Biochemist: What surface does the binder cover on this target, an N-acetyltransferase domain-containing protein from Streptomycetaceae?

The target sequence is MTEIRTPRLLLRSWHDDDLVPMADINADPRVMRWIDDGSVRDLDHTAEAIERWEEEWDEEGFGLFAVELLASGELIGFTGLSVPEFLPEVMPAVAISWRLGSQFWDQGYASEAAHATLEFALQDRGLDRVISINRVGDNASENVIRKLGMVPERETVHPVYGYPLRVHAIDLTEFQA

The starting binder, a 64-residue minibinder, is PPLTEEQLRSVAKRTKRFLRQSGVDIDNPKVEIVRNWLELLAEVEGYSEEQVEALLNYFLENKH

Structure prediction before any mutation:
């Protein structure tokens, strides 16, 4: 069982009690605006998603961590690694992503969680390179991407929804742990 | 050469992952969505048009 501690966060496996707070995050239109078709998700969809996120850990040896705030014990969202099968032109690749509840934005938590995720990718899984994929216009995500030291690689379009996507990459062999 | 059963199953699993990552209903995806993604995959991985049709048919018949 892999746990990662940062100054303010615990990155951990999913717990049954995470369902309701994660569903509240996925029900927030401000959170979901830049994701897929932009629609929010209900409790049943979130339960199925967590189940699949846990399965991906078993399949790949990496996946999405639940992110807990150390001070309160609250689940605040997720960070982690996935294989971006939806976008064949970037494959083979591992992508980093994060999603935090809107009440936890602008406090550096996304950058803190994502940085720890990149350290895990290099040190614990030996990955040399990680990408990020975001919808063009999602400036908050691009701010985190820039803080992580990721650089623009390409622009493309979502294969289902047709909107423009931006891809950034980082060479982890140059990443300072 | 025809795709092996192992290759068909592997791509079917990847197709499910694509649909999940895109927020598309896995139980009843529009055939055009699946076909278009398989065509993109084929350009990267070198599948022929015949192999794309085999992958599509396999997925639609075995999506559970």
């Amino acid at each position: 069982m892999t746990e990662i501690r940062t100054p303010r966060l615990l990155l951990r496996s999913w717990h049954d009690d995470d369902l309701v707070p994660m569903a509240d995050i996925n029900a927030d239109p401000r959170v979901m605006r830049w994701i897929d078709d932009g629609s929010v998700r209900d409790l049943d969809h979130t339960a199925e998603a967590i189940e699949r996120w846990e399965e991906e850990w078993d399949e790949e040896g990496f996946g999405l961590f639940a992110v807990e705030l150390l001070a309160s014990g609250e689940l605040i969202g997720f960070t982690g690694l996935s294989v971006p099968e939806f976008l064949p032109e970037v494959m083979p690749a591992v992508a980093i992503s994060w999603r935090l509840g809107s009440q936890f934005w602008d406090q550096g938590y996304a950058s803190e969680a994502a940085h720890a995720t990149l350290e895990f990718a290099l040190q614990d899984r030996g990955l040399d390179r990680v990408i990020s994929i975001n919808r063009v216009g999602d400036n908050a995500s691009e701010n985190v991407i820039r803080k992580l030291g990721m650089v623009p690689e390409r622009e493309t379009v979502h294969p289902v929804y047709g909107y423009p996507l931006r891809v950034h990459a980082i060479d982890l062999t140059e990443f300072q742990a | 050469p025809p795709l092996t059963e192992e290759q068909l199953r592997s791509v079917a699993k990847r197709t499910k992952r694509f649909l999940r990552q895109s927020g598309v209903d896995i139980d009843n995806p529009k055939v055009e969505i699946v076909r278009n993604w398989l065509e993109l995959l084929a350009e990267v991985e070198g599948y022929s048009e015949e192999q794309v049709e085999a992958l599509l048919n396999y997925f639609l018949e075995n999506k559970h």

Structural biologist: Two binder helices lie across the target's loops at Val83 to Phe86 and Pro159 to Tyr161, reaching Pro88 and a helical patch bearing Arg52, Glu59 and Glu60. Every structure and outcome we discuss is computed, not measured.

Biochemist: Would the binder be predicted to bind better or worse after Q21N?

Structural biologist: Far worse, apparently. Gln21, in the binder's first helix, hydrogen-bonds to the backbone of target Val83, Glu85 and Phe86 and rests against that loop. With asparagine, no reliable complex emerges. It keeps the amide but is a carbon shorter, so it probably cannot reach those partners.

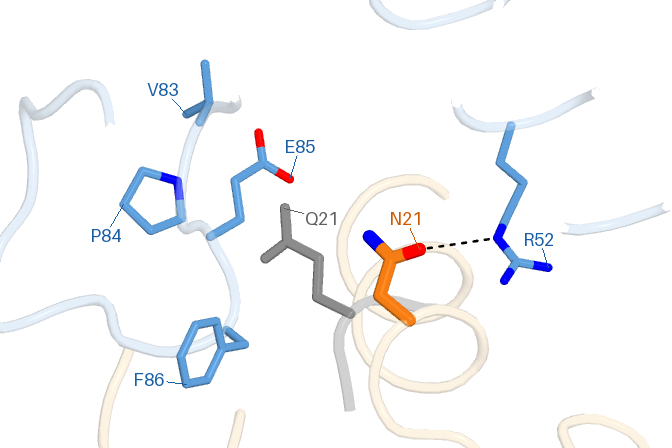
Q21N near target Val83, Pro84, Glu85 and Phe86, with the old side chain gray, the new one orange and target residues blue. Here and below, any dashes link polar atoms that lie close in one sampled model; the discussion ignores those that don't recur across predictions.

Biochemist: Is the R17L+S22P variant predicted to be the better binder?

Structural biologist: No, much worse, with no dependable placement. Binder Arg17 forms salt bridges with target Glu59 and Glu60, which leucine cannot do. The backbone of binder Ser22 hydrogen-bonds to target Tyr161, and proline could distort this end of the helix. Either replacement might be responsible.

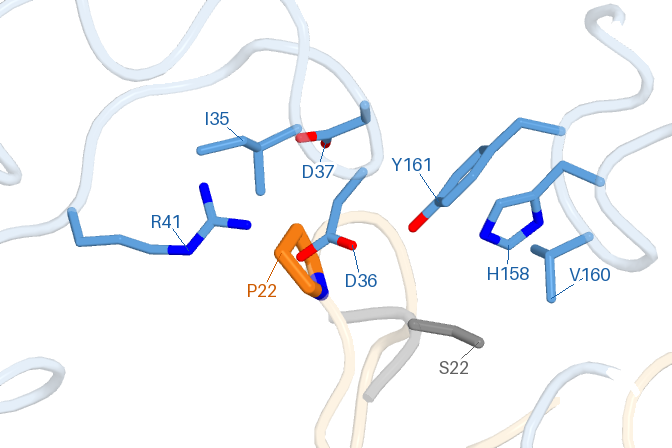
S22P, overlaid on the earlier pose, near target Asp36, Val160 and Tyr161.

Biochemist: Is R17H+Q21L harmful or helpful?

Structural biologist: Very harmful, the predictions suggest, and the binding mode becomes uncertain. Histidine at binder position 17 is short and mostly uncharged, a poor partner for the target's glutamates. Leucine at 21 has no amide to offer the target's backbone. Their effects cannot be separated.

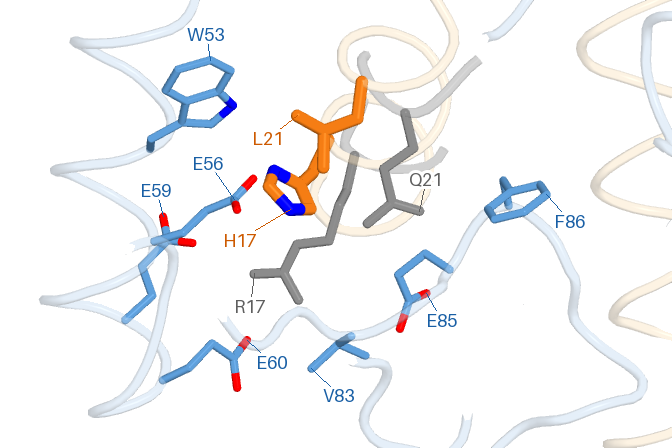
R17H+Q21L, overlaid on the earlier pose, near target Glu59, Glu60, Glu85 and Phe86.

Biochemist: Can you tell me whether R17K improves or worsens predicted binding?

Structural biologist: It improves it, so this becomes the working design. Like arginine, binder Lys17 pairs with target Glu60 and lies against Glu85, though the Glu59 bridge is absent in this model. Keeping a long, positive side chain plausibly suits this acidic patch, but the contacts don't explain lysine's advantage.

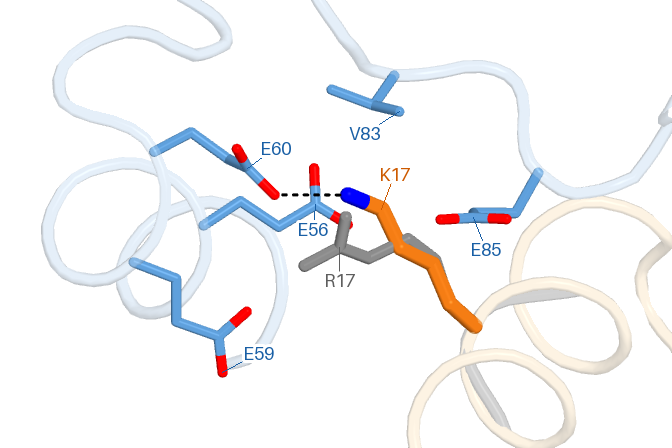
R17K among target Glu56, Glu59, Glu60 and Glu85.

Biochemist: Is the W37H variant expected to be a stronger binder than the working design?

Structural biologist: No, far weaker. Trp37, in the binder's second helix, hydrogen-bonds to the backbone of target Glu85 while pressing against Phe86 and Pro88. The histidine variant cannot be positioned with confidence. Its smaller ring probably cannot match tryptophan's combination of reach and nonpolar surface.

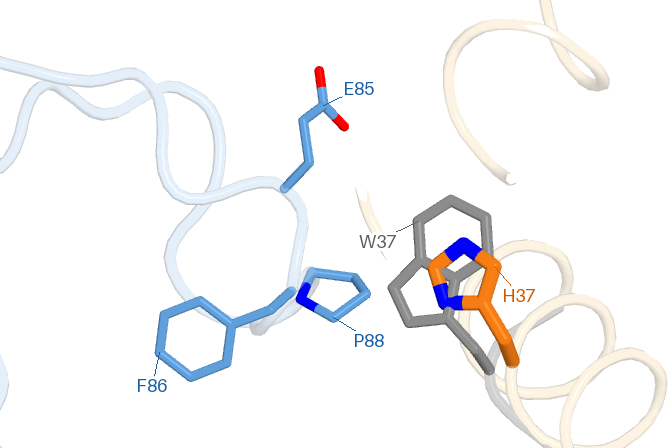
W37H beside target Glu85, Phe86 and Pro88.

Biochemist: Would R20H+V24I likely compromise the binder's hold on the target?

Structural biologist: Unlikely; the hold is predicted to tighten, and both replacements join the working design. Binder Arg20 sits close to target Arg52, positive against positive. His20 still touches Arg52, and adds contact with target Ala49 and a hydrogen bond to Trp53. In the binder's loop, Ile24 meets target Val160 as valine does, and the Gly23 backbone gains a hydrogen bond to target Asp36. Less repulsion and fuller packing may both help, but neither replacement is tested alone.

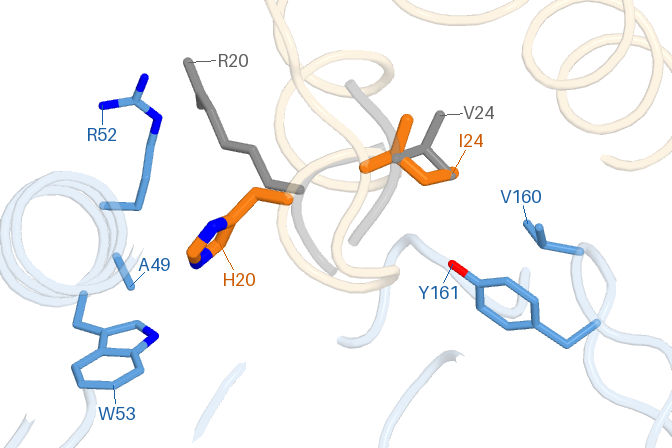
R20H+V24I with target Ala49, Arg52, Trp53 and Val160.

Biochemist: Would the models have it binding better or worse after I33V?

Structural biologist: Neither, it should be similar, so the working design keeps Ile33. That second-helix residue rests on target Val160, which the shorter valine only grazes. Meanwhile binder Leu40 settles against target Pro88, and binder His20 loses its bond to target Trp53. These small shifts may offset one another.

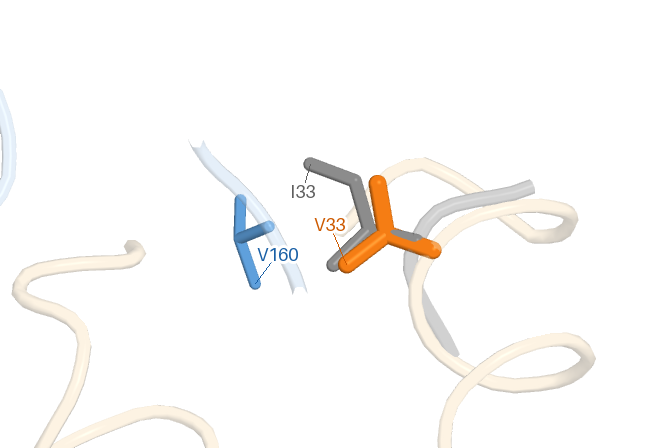
I33V next to target Val160.

Biochemist: Is I24W+V44I predicted to give the better binder?

Structural biologist: No, a much worse one, without a convincing pose. Binder Ile24 lies against target Val160, and binder Val44 against target Pro88. Both replacements add bulk, tryptophan especially, so crowding is a plausible cause, though I cannot say at which site.

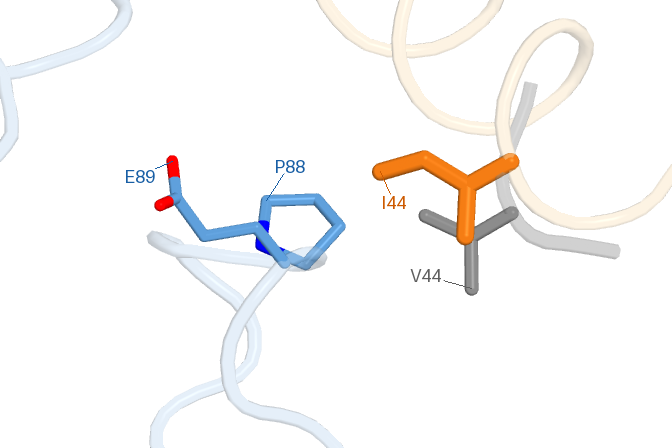
V44I near target Pro88 and Glu89.

Biochemist: Is F18L+L41F harmful or helpful?

Structural biologist: Very harmful, apparently; the modelled arrangement is no longer trustworthy. Phe18, in the binder's first helix, contacts target Phe86 and Val160, spanning the two loops, and leucine may underfill that space. Binder Leu41 only brushes target Pro88, but a phenylalanine there could disturb the packing too.

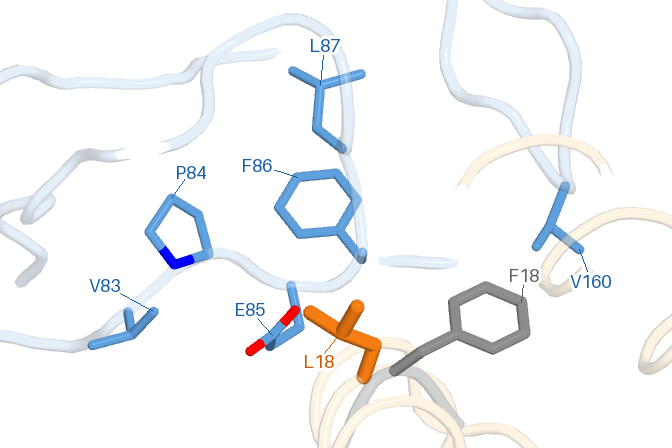
F18L, overlaid on the earlier pose, near target Phe86 and Val160.

Biochemist: Does F18Y+Q21E improve or worsen computed binding?

Structural biologist: It worsens it greatly, leaving no well-defined complex. Tyrosine brings a hydroxyl into binder Phe18's nonpolar contact with target Phe86 and Val160. Glutamate matches binder Gln21 in length but cannot donate hydrogen bonds to the target's backbone, and it puts negative charge near target Glu85. Both are plausible liabilities.

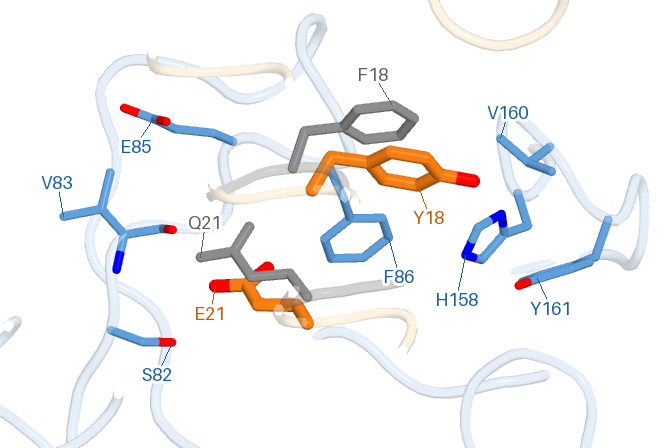
F18Y+Q21E near target Val83, Glu85, Phe86 and Val160.

Biochemist: Is L40F predicted to bind more strongly than the working design?

Structural biologist: No, far more weakly. Leu40, in the binder's second helix, lightly touches target Pro88 and Pro159. Phenylalanine sits against Pro88 and Glu89 instead. The ring may fit awkwardly, but these contacts don't account for so large a drop.

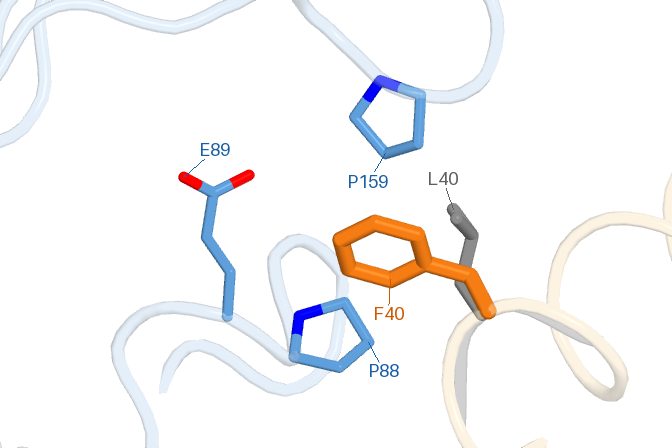
L40F with target Pro88, Glu89 and Pro159.

Biochemist: Would K63P likely compromise the hold?

Structural biologist: Unlikely; the predicted hold stays about the same, and the replacement is not kept. Position 63 is in the binder's tail, where neither residue has lasting contact with the target. Elsewhere, binder Lys13 loses a salt bridge to target Glu59, seemingly at little cost.

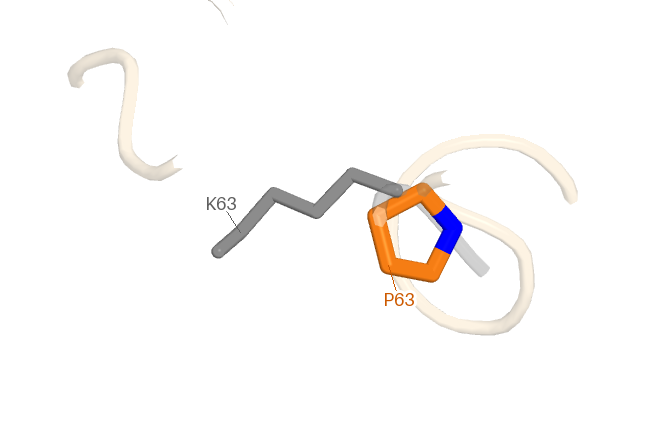
K63P, with no target residue close enough to draw.

Biochemist: Would you expect better or worse binding after L40T?

Structural biologist: Far worse, by prediction. Binder Thr40 contacts target Pro88 but lacks leucine's light touch on Pro159. Binder Lys17 also gains contact with target Glu56 and loses a bridge to Glu59, which it makes in the working design's model. Since both a larger and a smaller residue fare badly at 40, leucine's shape or its support of the helix may matter more than its modest contacts suggest.

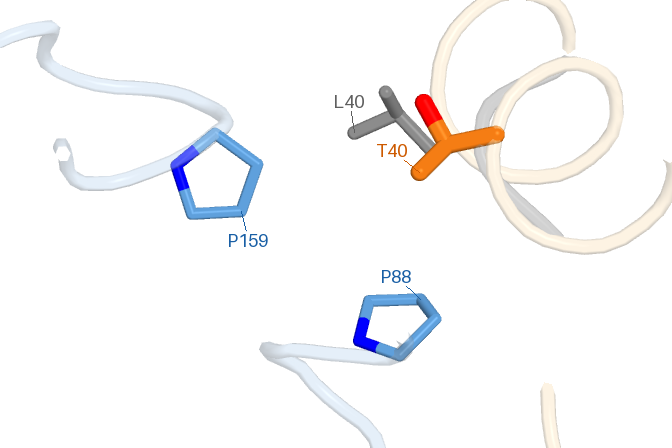
L40T beside target Pro88 and Pro159.

Biochemist: Is the R14Y+F18Y variant predicted to be the better binder?

Structural biologist: No, much worse, and its placement is unresolved. Binder Arg14 lies along target Glu85 and forms a salt bridge with it, which tyrosine cannot supply. Binder position 18 again brings a hydroxyl toward target Phe86 and Val160. F18Y never appears alone, so its share remains unknown.

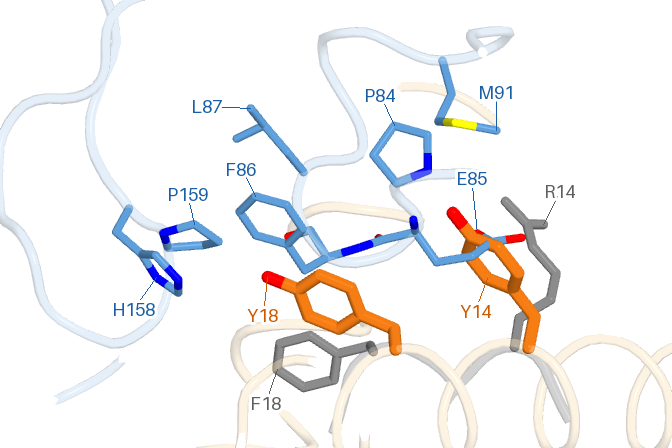
R14Y+F18Y, overlaid on the earlier pose, near target Glu85, Phe86 and Pro159.

Biochemist: Is F18K harmful or helpful?

Structural biologist: Severely harmful, apparently, with no credible complex predicted. This replacement does isolate binder position 18. Lysine puts a flexible, charged chain where a flat ring meets target Phe86 and Val160. Together with the leucine and tyrosine designs, it suggests that the site prefers a large, wholly nonpolar ring.

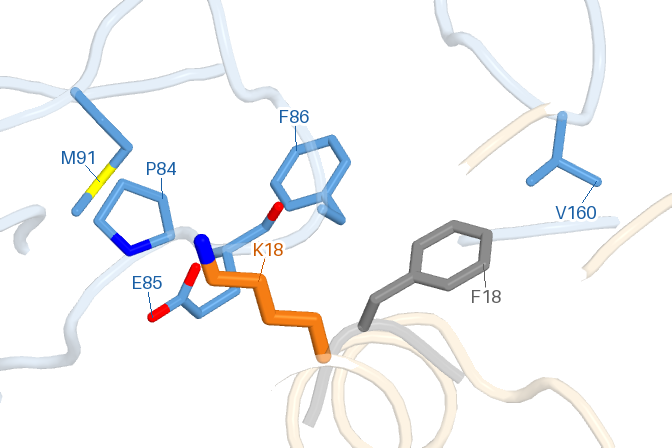
F18K, overlaid on the earlier pose, near target Glu85, Phe86 and Val160.

Biochemist: Can you tell me whether H20Y improves or worsens predicted binding?

Structural biologist: Neither; it looks neutral, and His20 stays. Binder Tyr20 rests on target Arg52 and hydrogen-bonds to it, giving up histidine's contacts with Ala49 and Trp53. Either largely uncharged ring seems an acceptable neighbour for that arginine.

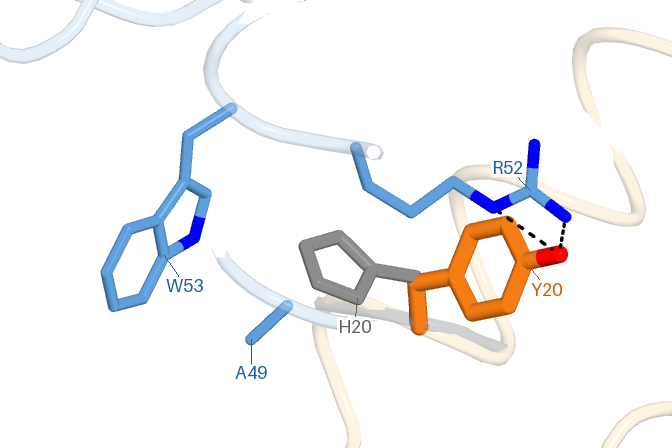
H20Y with target Ala49, Arg52 and Trp53.

Biochemist: Is the P29F+K30E variant a stronger binder in the models?

Structural biologist: Yes, stronger, and it becomes the working design. Both positions lie in the loop between the binder's helices, and neither touches the target consistently before or after. The loop's shape or the binder's charge may play a part, but the contacts offer no explanation.

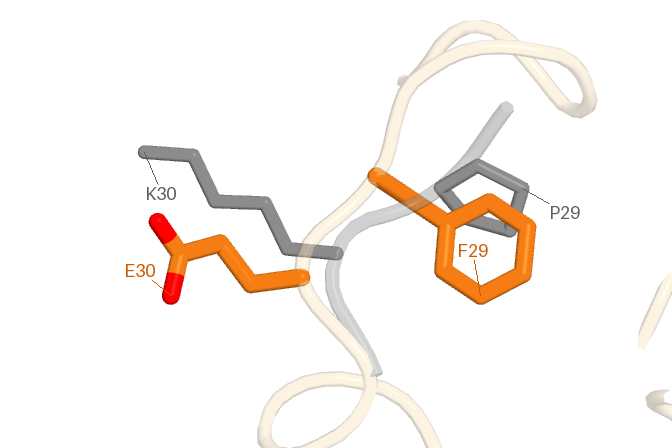
P29F+K30E, with no target residue near enough to show.

Biochemist: Would K17N+Q21R likely compromise the hold?

Structural biologist: Yes, it is predicted to weaken severely, with no reliable pose. Binder Lys17 now bridges to target Glu56 and Glu60, and asparagine lacks the charge and length for that. Arginine is probably too large to copy binder Gln21's bonds to the target's backbone. Either could explain the result.

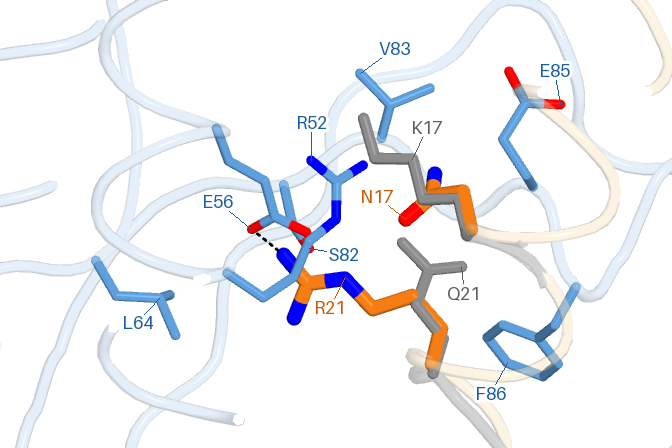
K17N+Q21R near target Glu56, Val83, Glu85 and Phe86.

Biochemist: Which design comes out best overall?

Structural biologist: The one carrying R17K+R20H+V24I+P29F+K30E, predicted to bind far better than the start, with a confidently modelled interface.

Its sequence is PPLTEEQLRSVAKRTKKFLHQSGIDIDNFEVEIVRNWLELLAEVEGYSEEQVEALLNYFLENKH

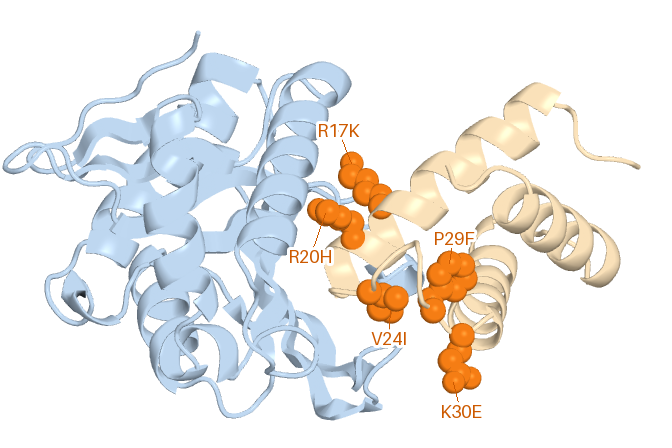
The final complex, with the target pale blue, the binder pale orange and side chains that differ from the start as orange spheres.

Biochemist: So what does this target want from a binder?

Structural biologist: The predictions favor a close fit around the target's Val83 to Pro88 stretch. Binder Gln21 supplies an amide long enough to reach its backbone, Phe18 a nonpolar ring against target Phe86 and Val160, and Trp37 both a broad ring and a hydrogen bond. Leucine is preferred at binder position 40, despite its slight contact.

Around that core, they favor positive binder residues facing the target's glutamates, lysine at 17 and probably arginine at 14, and a largely uncharged ring at 20 beside target Arg52. Aliphatic binder residues at 24 and 33 cover target Val160, while those at 41 and 44 cover target Pro88.

Avoid shortening binder Gln21, shrinking Trp37, putting charge at 18, or swapping Leu40 for phenylalanine or threonine. Removing the charge at 14 or 17, placing proline at 22 and adding much bulk at 24 or 41 also look risky, though that evidence comes only from paired replacements.